The target is a DUF4327 family protein from Oscillatoriophycideae. Its site is mostly helical, with exposed tryptophans and several glutamates, and the binder is an antibody Fv with a heavy chain (HC) and a light chain (LC).

Target sequence: MKSTQYSLTVIQAQVYQLVHEGIVSREQRIYTLWKHMSAWEWCRIEQELEKSNFLLRDCIGDLIGWEG

Starting design: VH: EVQLLESGGGLVQPGGSLRLSCGASGFTVSNYGMSWVRQAPQKGLEWVSGIYPYLGTTNYADSVKGRFTISRDNSRNTVYLQMNSLRAEDTAIYYCAKDIHLDLENLGQPDDSPWGQGTLVTVSS VL: DIVMTQSPDSLAVSLGERATINCKSSQSLLYSRYNINFLAWYQQKPGQPPKVLISWASTRASGVPDRFSGSGSGTDFTLTINSLQAEDVAVYFCQQYYAQPFTFGQGTRLEIK

In silico complex, binder last:
């Protein structure tokens, strides 16, 4: 109902799965994720990432960790 | 050339089940959000269910949650709606639609979001 | 859920005149970072599926004549048909896609006076 749709932890899990499936890589920029999201989804994710002090130009590895 | 074609509608008794199919051509369904929207004469247009691009997370209107299941078969480029425990109030034309897409490289450009022709579901004793 | 309310429920307009349909949402549809509104307008003729006319509040879909225009932001939106043509007789719906469940206005029936 409130605030639970797109917590940082949920976003990190989704992005980790995208990396695991080879759709994106840790070296790519966070903003490339929009290509794999619905409009509704991307705007929510972007707001939460900003709140959590991630920049869209940071690497995906900064978001989910660089170590496998 | 971008087309959606629904099938699987029909007459069914309350408590029964139907599976609707939505075959797509001209685009890859897994790259976009896809929705089922129904239209009953008395209630207008009601979003029923959606499936997210890629990872395929699903969501449902409260009126159908627990009874309907949306799914996608990427090899057939097809979206499905499994409808169980049907009720008279589920009677409607069911449309499959491609969700409006946000393209950050072309903000403000049109994204034609096709709807299929619809398939009639009638739930009646 | 976001409630979409259209006005009027029906209207009749003479050929060549302007038709105006209003839509109000119960919460803002504006995503200010990109200055976009998650609002679409649909046209539905008898026996046909709805067809997108306008997306993002003001962007005409491909092939839609320029006599159709959308305006507004936040919670108040307007569809304007300048110089009404006979083929514009239809029911018009607004729709928000800001949050699921996506919701539609009740529709506005447009007829020739």
């Amino acid at each position: 109902m409130k605030s639970t749709q797109y917590s940082l932890t949920v976003i990190q899990a989704q992005v980790y799965q995208l990396v695991h499936e080879g759709i994106v890589s840790r070296e790519q920029r966070i903003y490339t994720l929009w290509k794999h999201m619905s409009a509704w989804e991307w705007c929510r994710i972007e707001q939460e990432l900003e709140k959590s002090n991630f920049l869209l130009r940071d690497c995906i590895g900064d978001l989910i960790g660089w170590e496998g | 050339e971008v087309q959606l074609l629904e099938s699987g509608g029909g007459l069914v008794q309350p408590g029964g089940s139907l599976r609707l199919s939505c075959g797509a051509s001209g685009f890859t369904v897994s790259n976009y959000g896809m929705s089922w929207v129904r239209q009953a004469p008395q209630k207008g247009l009601e979003w029923v269910s959606g499936i997210y691009p890629y990872l395929g997370t699903t969501n449902y209107a409260d009126s159908v949650k627990g009874r309907f299941t949306i799914s996608r078969d990427n090899s057939r480029n097809t979206v499905y709606l499994q409808m169980n425990s049907l009720r008279a109030e589920d009677t409607a034309i069911y449309y499959c639609a491609k969700d409006i897409h946000l393209d950050l490289e072309n903000l403000g450009q049109p994204d034609d979001s096709p709807w299929g022709q619809g398939t009639l579901v009638t739930v009646s004793s | 859920d976001i409630v979409m309310t259209q006005s009027p429920d029906s209207l009749a307009v003479s050929l060549g005149e302007r038709a105006t349909i209003n839509c109000k949402s119960s919460q803002s549809l504006l995503y200010s970072r990109y200055n976009i509104n998650f609002l679409a307008w649909y046209q539905q003729k008898p026996g046909q599926p709805p067809k997108v006319l306008i997306s993002w509040a003001s962007t005409r879909a491909s092939g839609v004549p320029d006599r159709f225009s959308g305006s507004g932001s936040g919670t108040d939106f307007t569809l304007t048909i300048n110089s009404l043509q006979a083929e514009d007789v239809a029911v018009y719906f607004c729709q928000q896609y800001y949050a699921q469940p996506f919701t539609f206005g009740q529709g506005t029936r447009l007829e020739i006076k």

Numbering is sequential along each chain, and residues without an HC or LC label belong to the target. Every structure and binding effect here is computed, not measured.

At the start, HC CDR-H2 spans Q14 to I23 and H36 to E41, while HC CDR-H3 gathers around W34. LC CDR-L1 faces C43, E46 and E50, and LC CDR-L3 meets W40 and R44. Each variant is built on the incumbent, the best design so far.

## Variant 1

The changes are D to S at HC position 103, L to Y at HC 104 and F to L at LC 38, and the result is a large predicted loss. In the incumbent, both HC residues lie against W34, HC L104 also meets W42, and LC F38 covers A39 and C43. The variant has no reliable placement, so disruption of this nonpolar packing is only a possible cause.

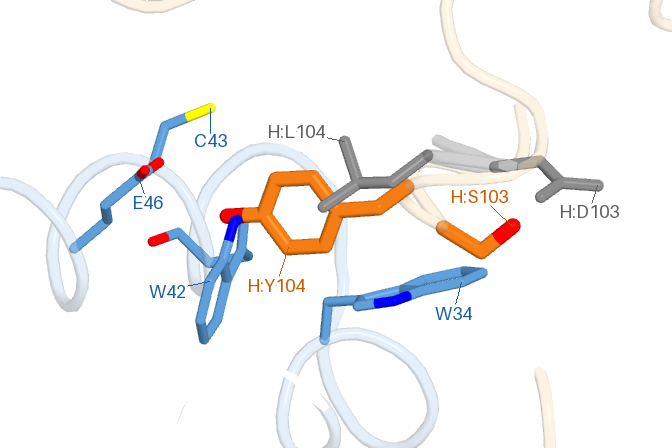
HC L104Y and D103S, laid onto the incumbent's pose near W34 and W42, with old side chains gray, new ones orange and target residues blue. Throughout, dashed lines are the polar contacts of just the one model drawn; the text goes by what most predictions agree on, which may be fewer bonds.

## Variant 2

Y to H at HC position 52, E to A at HC 105 and Y to W at LC 34 are predicted to weaken binding greatly. The original residues rest on W40 and E41, form a salt bridge with K35, and hydrogen-bond to W42 and E46, respectively. Alanine cannot pair with a charge and tryptophan lacks the hydroxyl, but the new complex is too uncertain to show which matters.

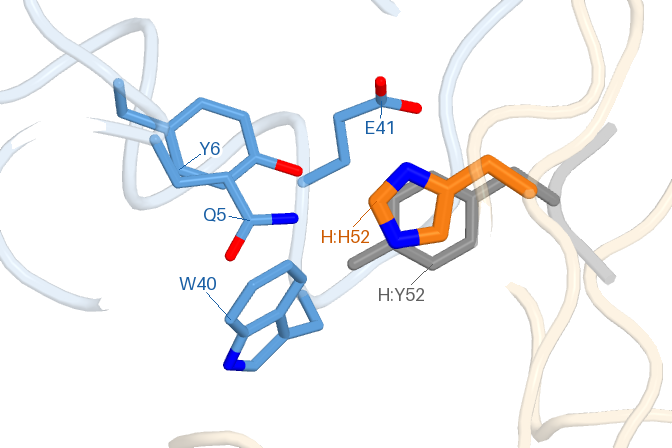
HC Y52H with target Q5, Y6, W40 and E41.

## Variant 3

With Y to L at HC position 52, D to E at HC 103 and Y to P at LC 98, the variant is a much poorer predicted binder. No dependable structure emerges. In the incumbent, LC Y98 makes backbone hydrogen bonds to W40 and R44, a geometry proline may distort. Leucine also removes the ring beside W40.

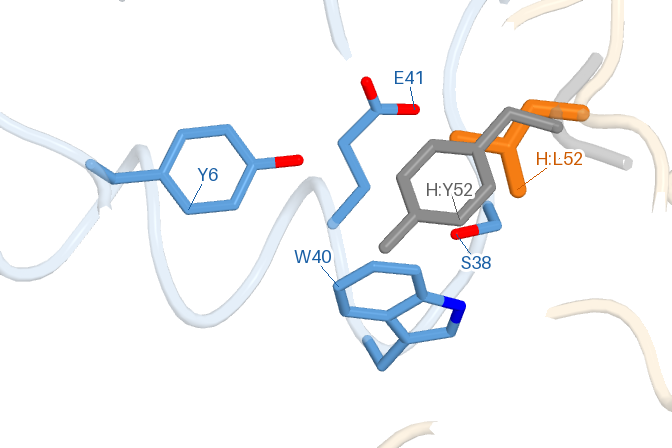
HC Y52L with target Y6, S38, W40 and E41.

## Variant 4

Y to K at HC position 54, A to S at LC 99 and Q to P at LC 100 give a large predicted gain. HC K54 keeps the tyrosine's contact with I23 and adds H36. LC P100 sits against W40, which the glutamine only grazes, while LC S99 gives up W40 and just brushes R44. Proline's rigid ring plausibly suits the flat indole, though no change is tested alone. All three enter the incumbent.

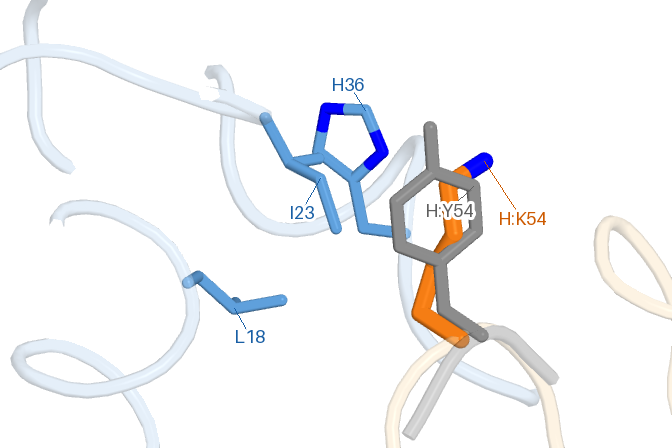
HC Y54K with target L18, I23 and H36.

## Variant 5

For P to S at HC position 53, L to Y at HC 102 and Y to G at LC 34, the predicted effect is strongly negative. HC S53 trades packing against M37 and S38 for a hydrogen bond to E41. HC Y102 reaches W42, but HC L104 loses it, and LC G34 forfeits the bonds to W42 and E46. The new contacts apparently cannot repay those lost.

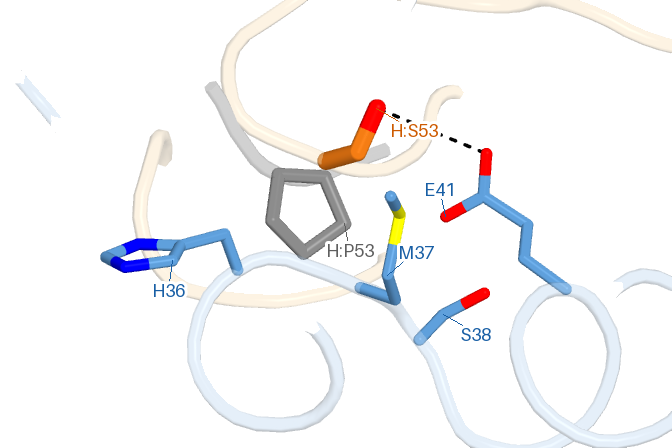
HC P53S with target H36, M37, S38 and E41.

## Variant 6

D to N at HC position 103, E to D at HC 105 and Y to R at LC 34 are predicted to be harmful. Both HC residues stay on W34, but the shorter HC D105 exchanges the K35 salt bridge for a hydrogen bond to target Y31. LC R34 pairs with E46 and drops the bond to W42. Matching a charge seems insufficient here.

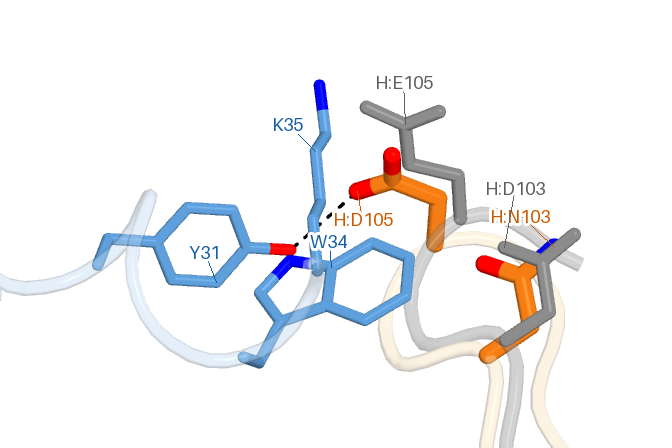
HC E105D and D103N with target Y31, W34 and K35.

## Variant 7

S to I at HC position 30, E to D at HC 105 and Y to W at LC 31 make a better predicted binder, which becomes the incumbent. LC W31 retains C43 and the hydrogen bond to E46, leaves Q47, and spreads over W42 and E46. An indole offers a broad surface while still donating a hydrogen bond. It is the likeliest contributor, since HC I30 makes no lasting contact and HC D105 loses K35.

Elsewhere, HC K54 gains a hydrogen bond to H36 and LC W56 meets A39. Against that, HC L104 and LC Y34 let go of W42, and HC K65 nears the similarly charged K2.

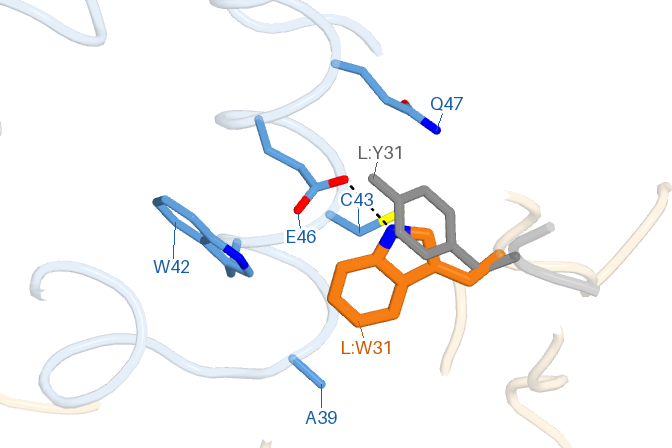
LC Y31W with target W42, C43, E46 and Q47.

## Variant 8

L to F at HC position 102, W to Y at LC 31 and R to K at LC 33 bring a large predicted loss. LC K33 preserves the salt bridges to E46 and E50, and HC F102 adds W42. LC Y31 moves from W42 back to Q47, while the HC K54 bond to H36 and the LC W56 contact with A39 disappear. Undoing the tryptophan arrangement may be the main cost.

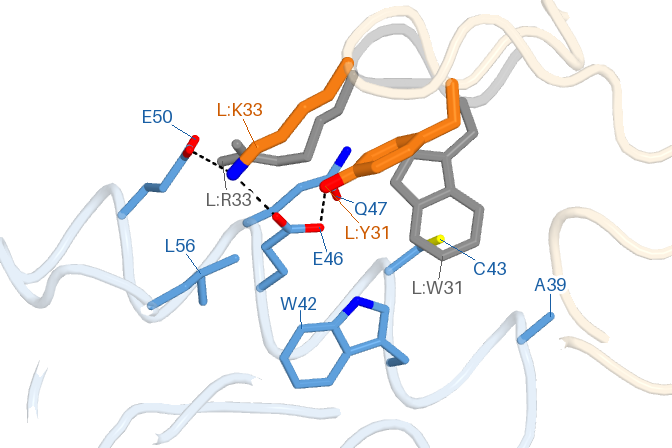
LC W31Y and R33K with target W42, C43, E46, Q47 and E50.

## Variant 9

LC CDR-L3 takes Y to W at position 98, S to R at 99 and P to K at 100, and is predicted to weaken binding sharply. The complex cannot be modelled with confidence. The incumbent holds R44 with LC Y98 and W40 with LC P100, so added positive charge near R44 and removal of the proline are both plausible liabilities.

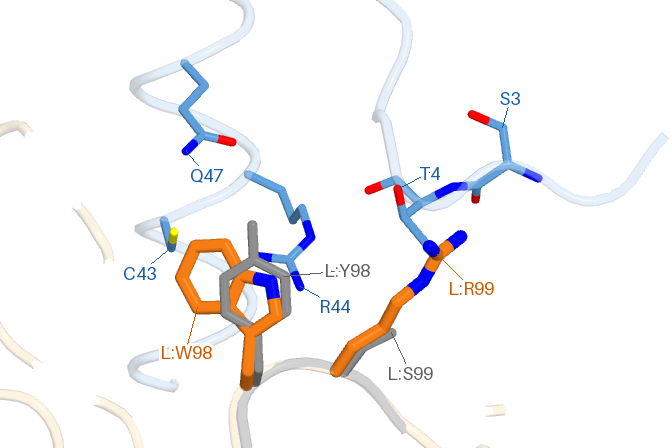
LC Y98W and S99R, laid onto the incumbent's pose near target T4, C43 and R44.

## Variant 10

The changes are L to S at HC position 104, W to L at LC 31 and Y to G at LC 34, and their predicted effect is heavily negative. Each shrinks a side chain that covers W34, W42 or E46 in the incumbent, and neither new LC side chain can hydrogen-bond to E46. Lost coverage is a reasonable guess, although the variant's position is unresolved.

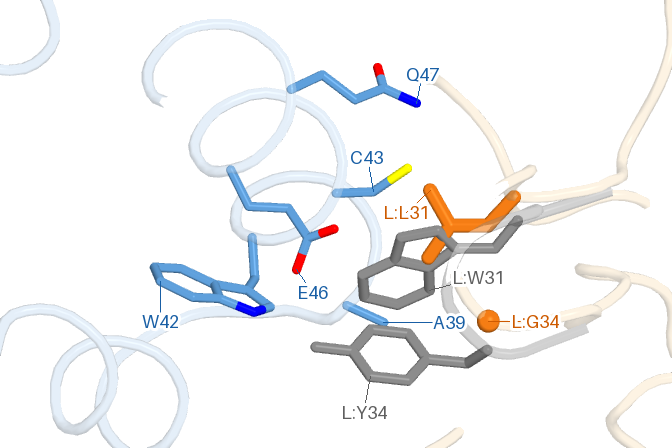
LC W31L and Y34G, laid onto the incumbent's pose near target W42, C43 and E46.

## Variant 11

K to H at HC position 54, L to Y at HC 104 and F to W at LC 38 are predicted to be very harmful. The outgoing residues contact I23 and H36, W34, and A39 and C43, respectively. Bulkier rings may fit these places poorly, but there is no trustworthy structure to confirm it.

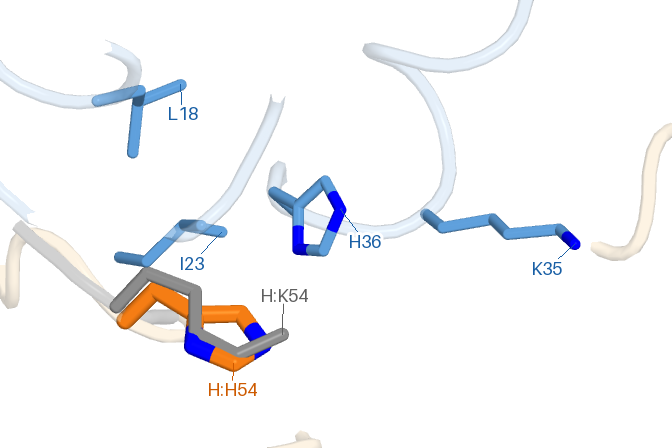
HC K54H with target L18, I23, K35 and H36.

## Variant 12

In the HC, L to F at position 55, L to Y at 102 and D to I at 105 yield a far poorer predicted binder. HC F55 keeps Q14, Q17 and L18, and HC I105 keeps W34. HC Y102, however, only skims A39 and W34, and HC K54 loses I23 and its bond to H36. The larger rings may unsettle the HC loops, despite added contacts from HC D103 to W34 and LC F38 to W40.

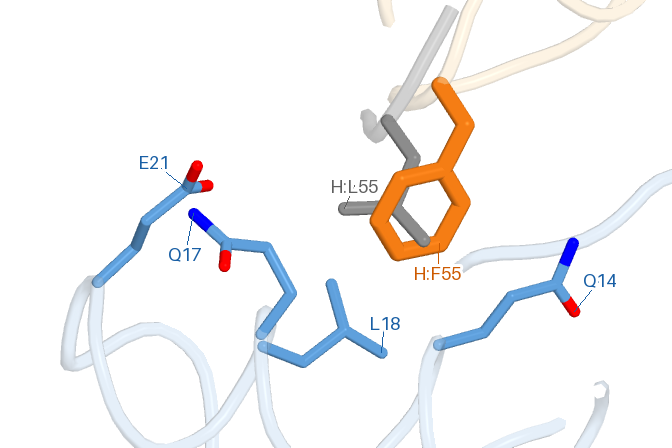
HC L55F with target Q14, Q17, L18 and E21.

## Variant 13

D to Y at HC position 105, W to L at LC 31 and S to E at LC 99 produce a steep predicted loss. No convincing binding mode appears. In the incumbent, HC D105 lies on W34 and LC S99 is peripheral. As in variant 10, leucine lacks the ring and donor that LC W31 presents to W42 and E46, which may contribute.

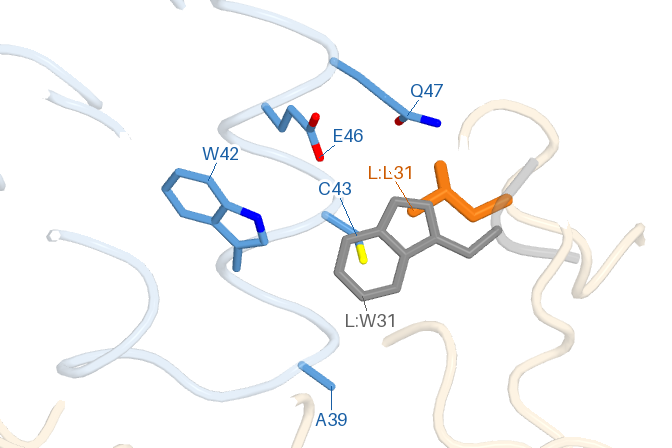
LC W31L with target A39, W42, C43 and E46.

## Variant 14

In the LC, I to L at position 36, T to I at 59 and Y to F at 97 are predicted to strengthen binding, and all are carried forward. Their own contacts do not explain this: before and after, LC 36 and 59 make no stable contact and LC 97 only grazes W40.

The effect may be indirect. LC R33 now reaches L56, LC F38 adds W40, LC Y34 switches its hydrogen bond from E46 to W42, and HC K65 is no longer close to K2.

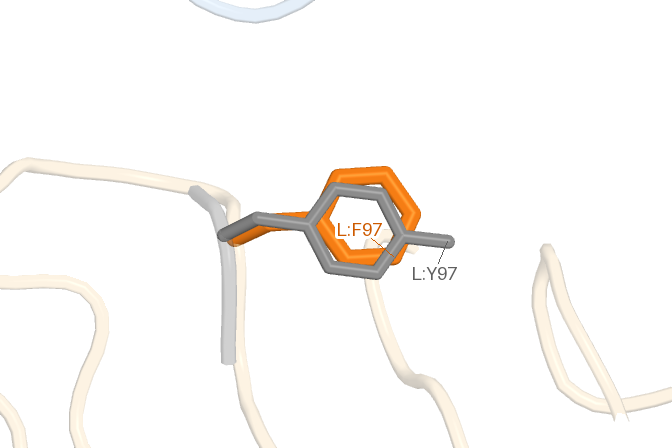
LC Y97F, with no target residue near enough to draw.

## Variant 15

W to Y at LC position 31, S to A at LC 99 and P to S at LC 100 have a strongly negative predicted effect. LC Y31 again exchanges W42 for Q47, and LC A99 and S100 hardly reach W40. LC F38 also loses W40, and HC K54 its bond to H36. Thinner coverage by the LC seems to outweigh renewed HC contacts with W34 and W42.

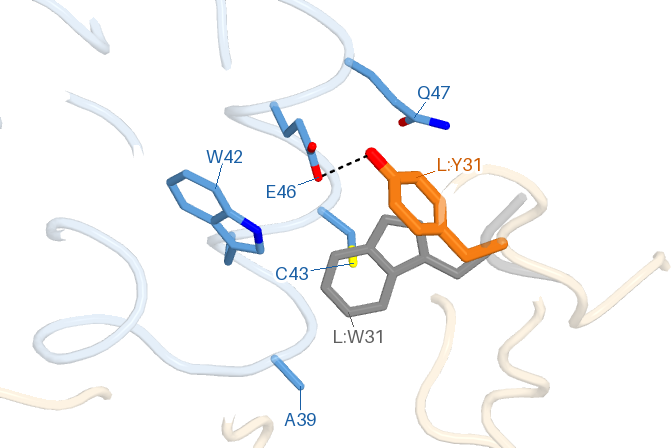
LC W31Y with target W42, C43, E46 and Q47.

## Variant 16

With W to A at LC position 31, F to Y at LC 97 and Y to E at LC 98, the predicted loss is large. The variant finds no well-defined fit. Alanine cannot replace the indole across W42, C43 and E46, and any attraction between LC E98 and R44 apparently fails to compensate for the missing rings.

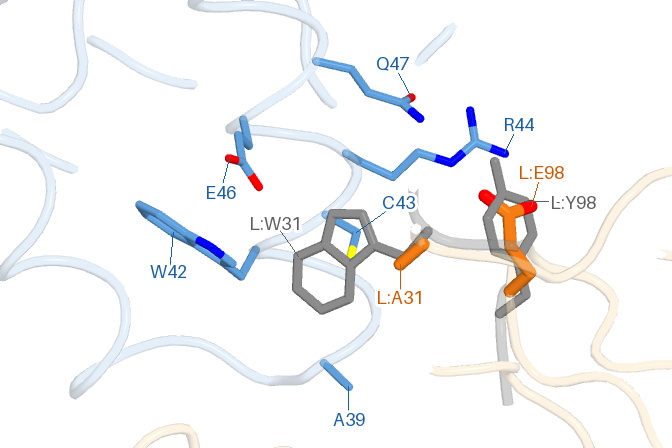
LC Y98E and W31A with target W42, C43, R44 and E46.

## The resulting design

The best design is variant 14, a far better predicted binder than the start. It carries HC S30I, Y54K and E105D, with LC Y31W, I36L, T59I, Y97F, A99S and Q100P.

Final sequence: VH: EVQLLESGGGLVQPGGSLRLSCGASGFTVINYGMSWVRQAPQKGLEWVSGIYPKLGTTNYADSVKGRFTISRDNSRNTVYLQMNSLRAEDTAIYYCAKDIHLDLDNLGQPDDSPWGQGTLVTVSS VL: DIVMTQSPDSLAVSLGERATINCKSSQSLLWSRYNLNFLAWYQQKPGQPPKVLISWASIRASGVPDRFSGSGSGTDFTLTINSLQAEDVAVYFCQQFYSPPFTFGQGTRLEIK

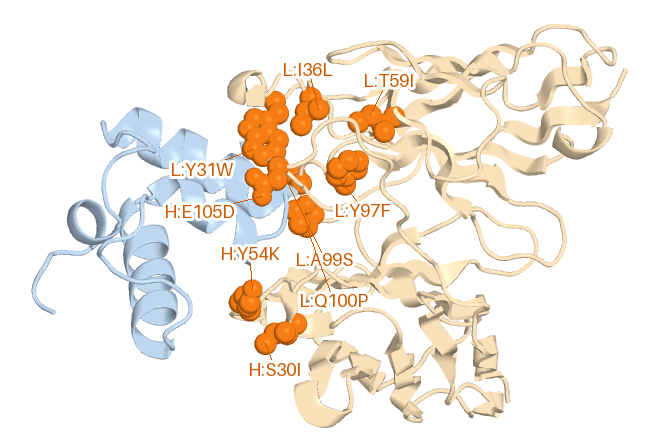
The final complex, with the target pale blue, the binder pale orange and side chains that differ from the start as orange spheres.

## What the predictions favor

Every change comes in a group, so preferences at single positions are inferences. The predictions favor close packing around the target's tryptophans: HC L102, L104 and D105 on W34, and HC Y52 with LC F38, P100 and F102 on W40. Across W42, C43 and E46 they favor aromatics that also hydrogen-bond, namely LC W31 and Y34. Around these, LC R33 supplies positive charge for E46 and E50, and LC Y98 lies against R44. HC K54 offers a long chain with a polar tip to I23 and H36, flanked by the compact, nonpolar HC P53 and L55.

The predictions disfavor variants that put aromatics in place of the HC leucines at 55, 102 or 104, shrink LC W31, or replace HC Y52 or LC Y34, Y98 or P100. The K35 salt bridge appears dispensable, and a new charge pair or hydrogen bond looks like a poor trade for established packing.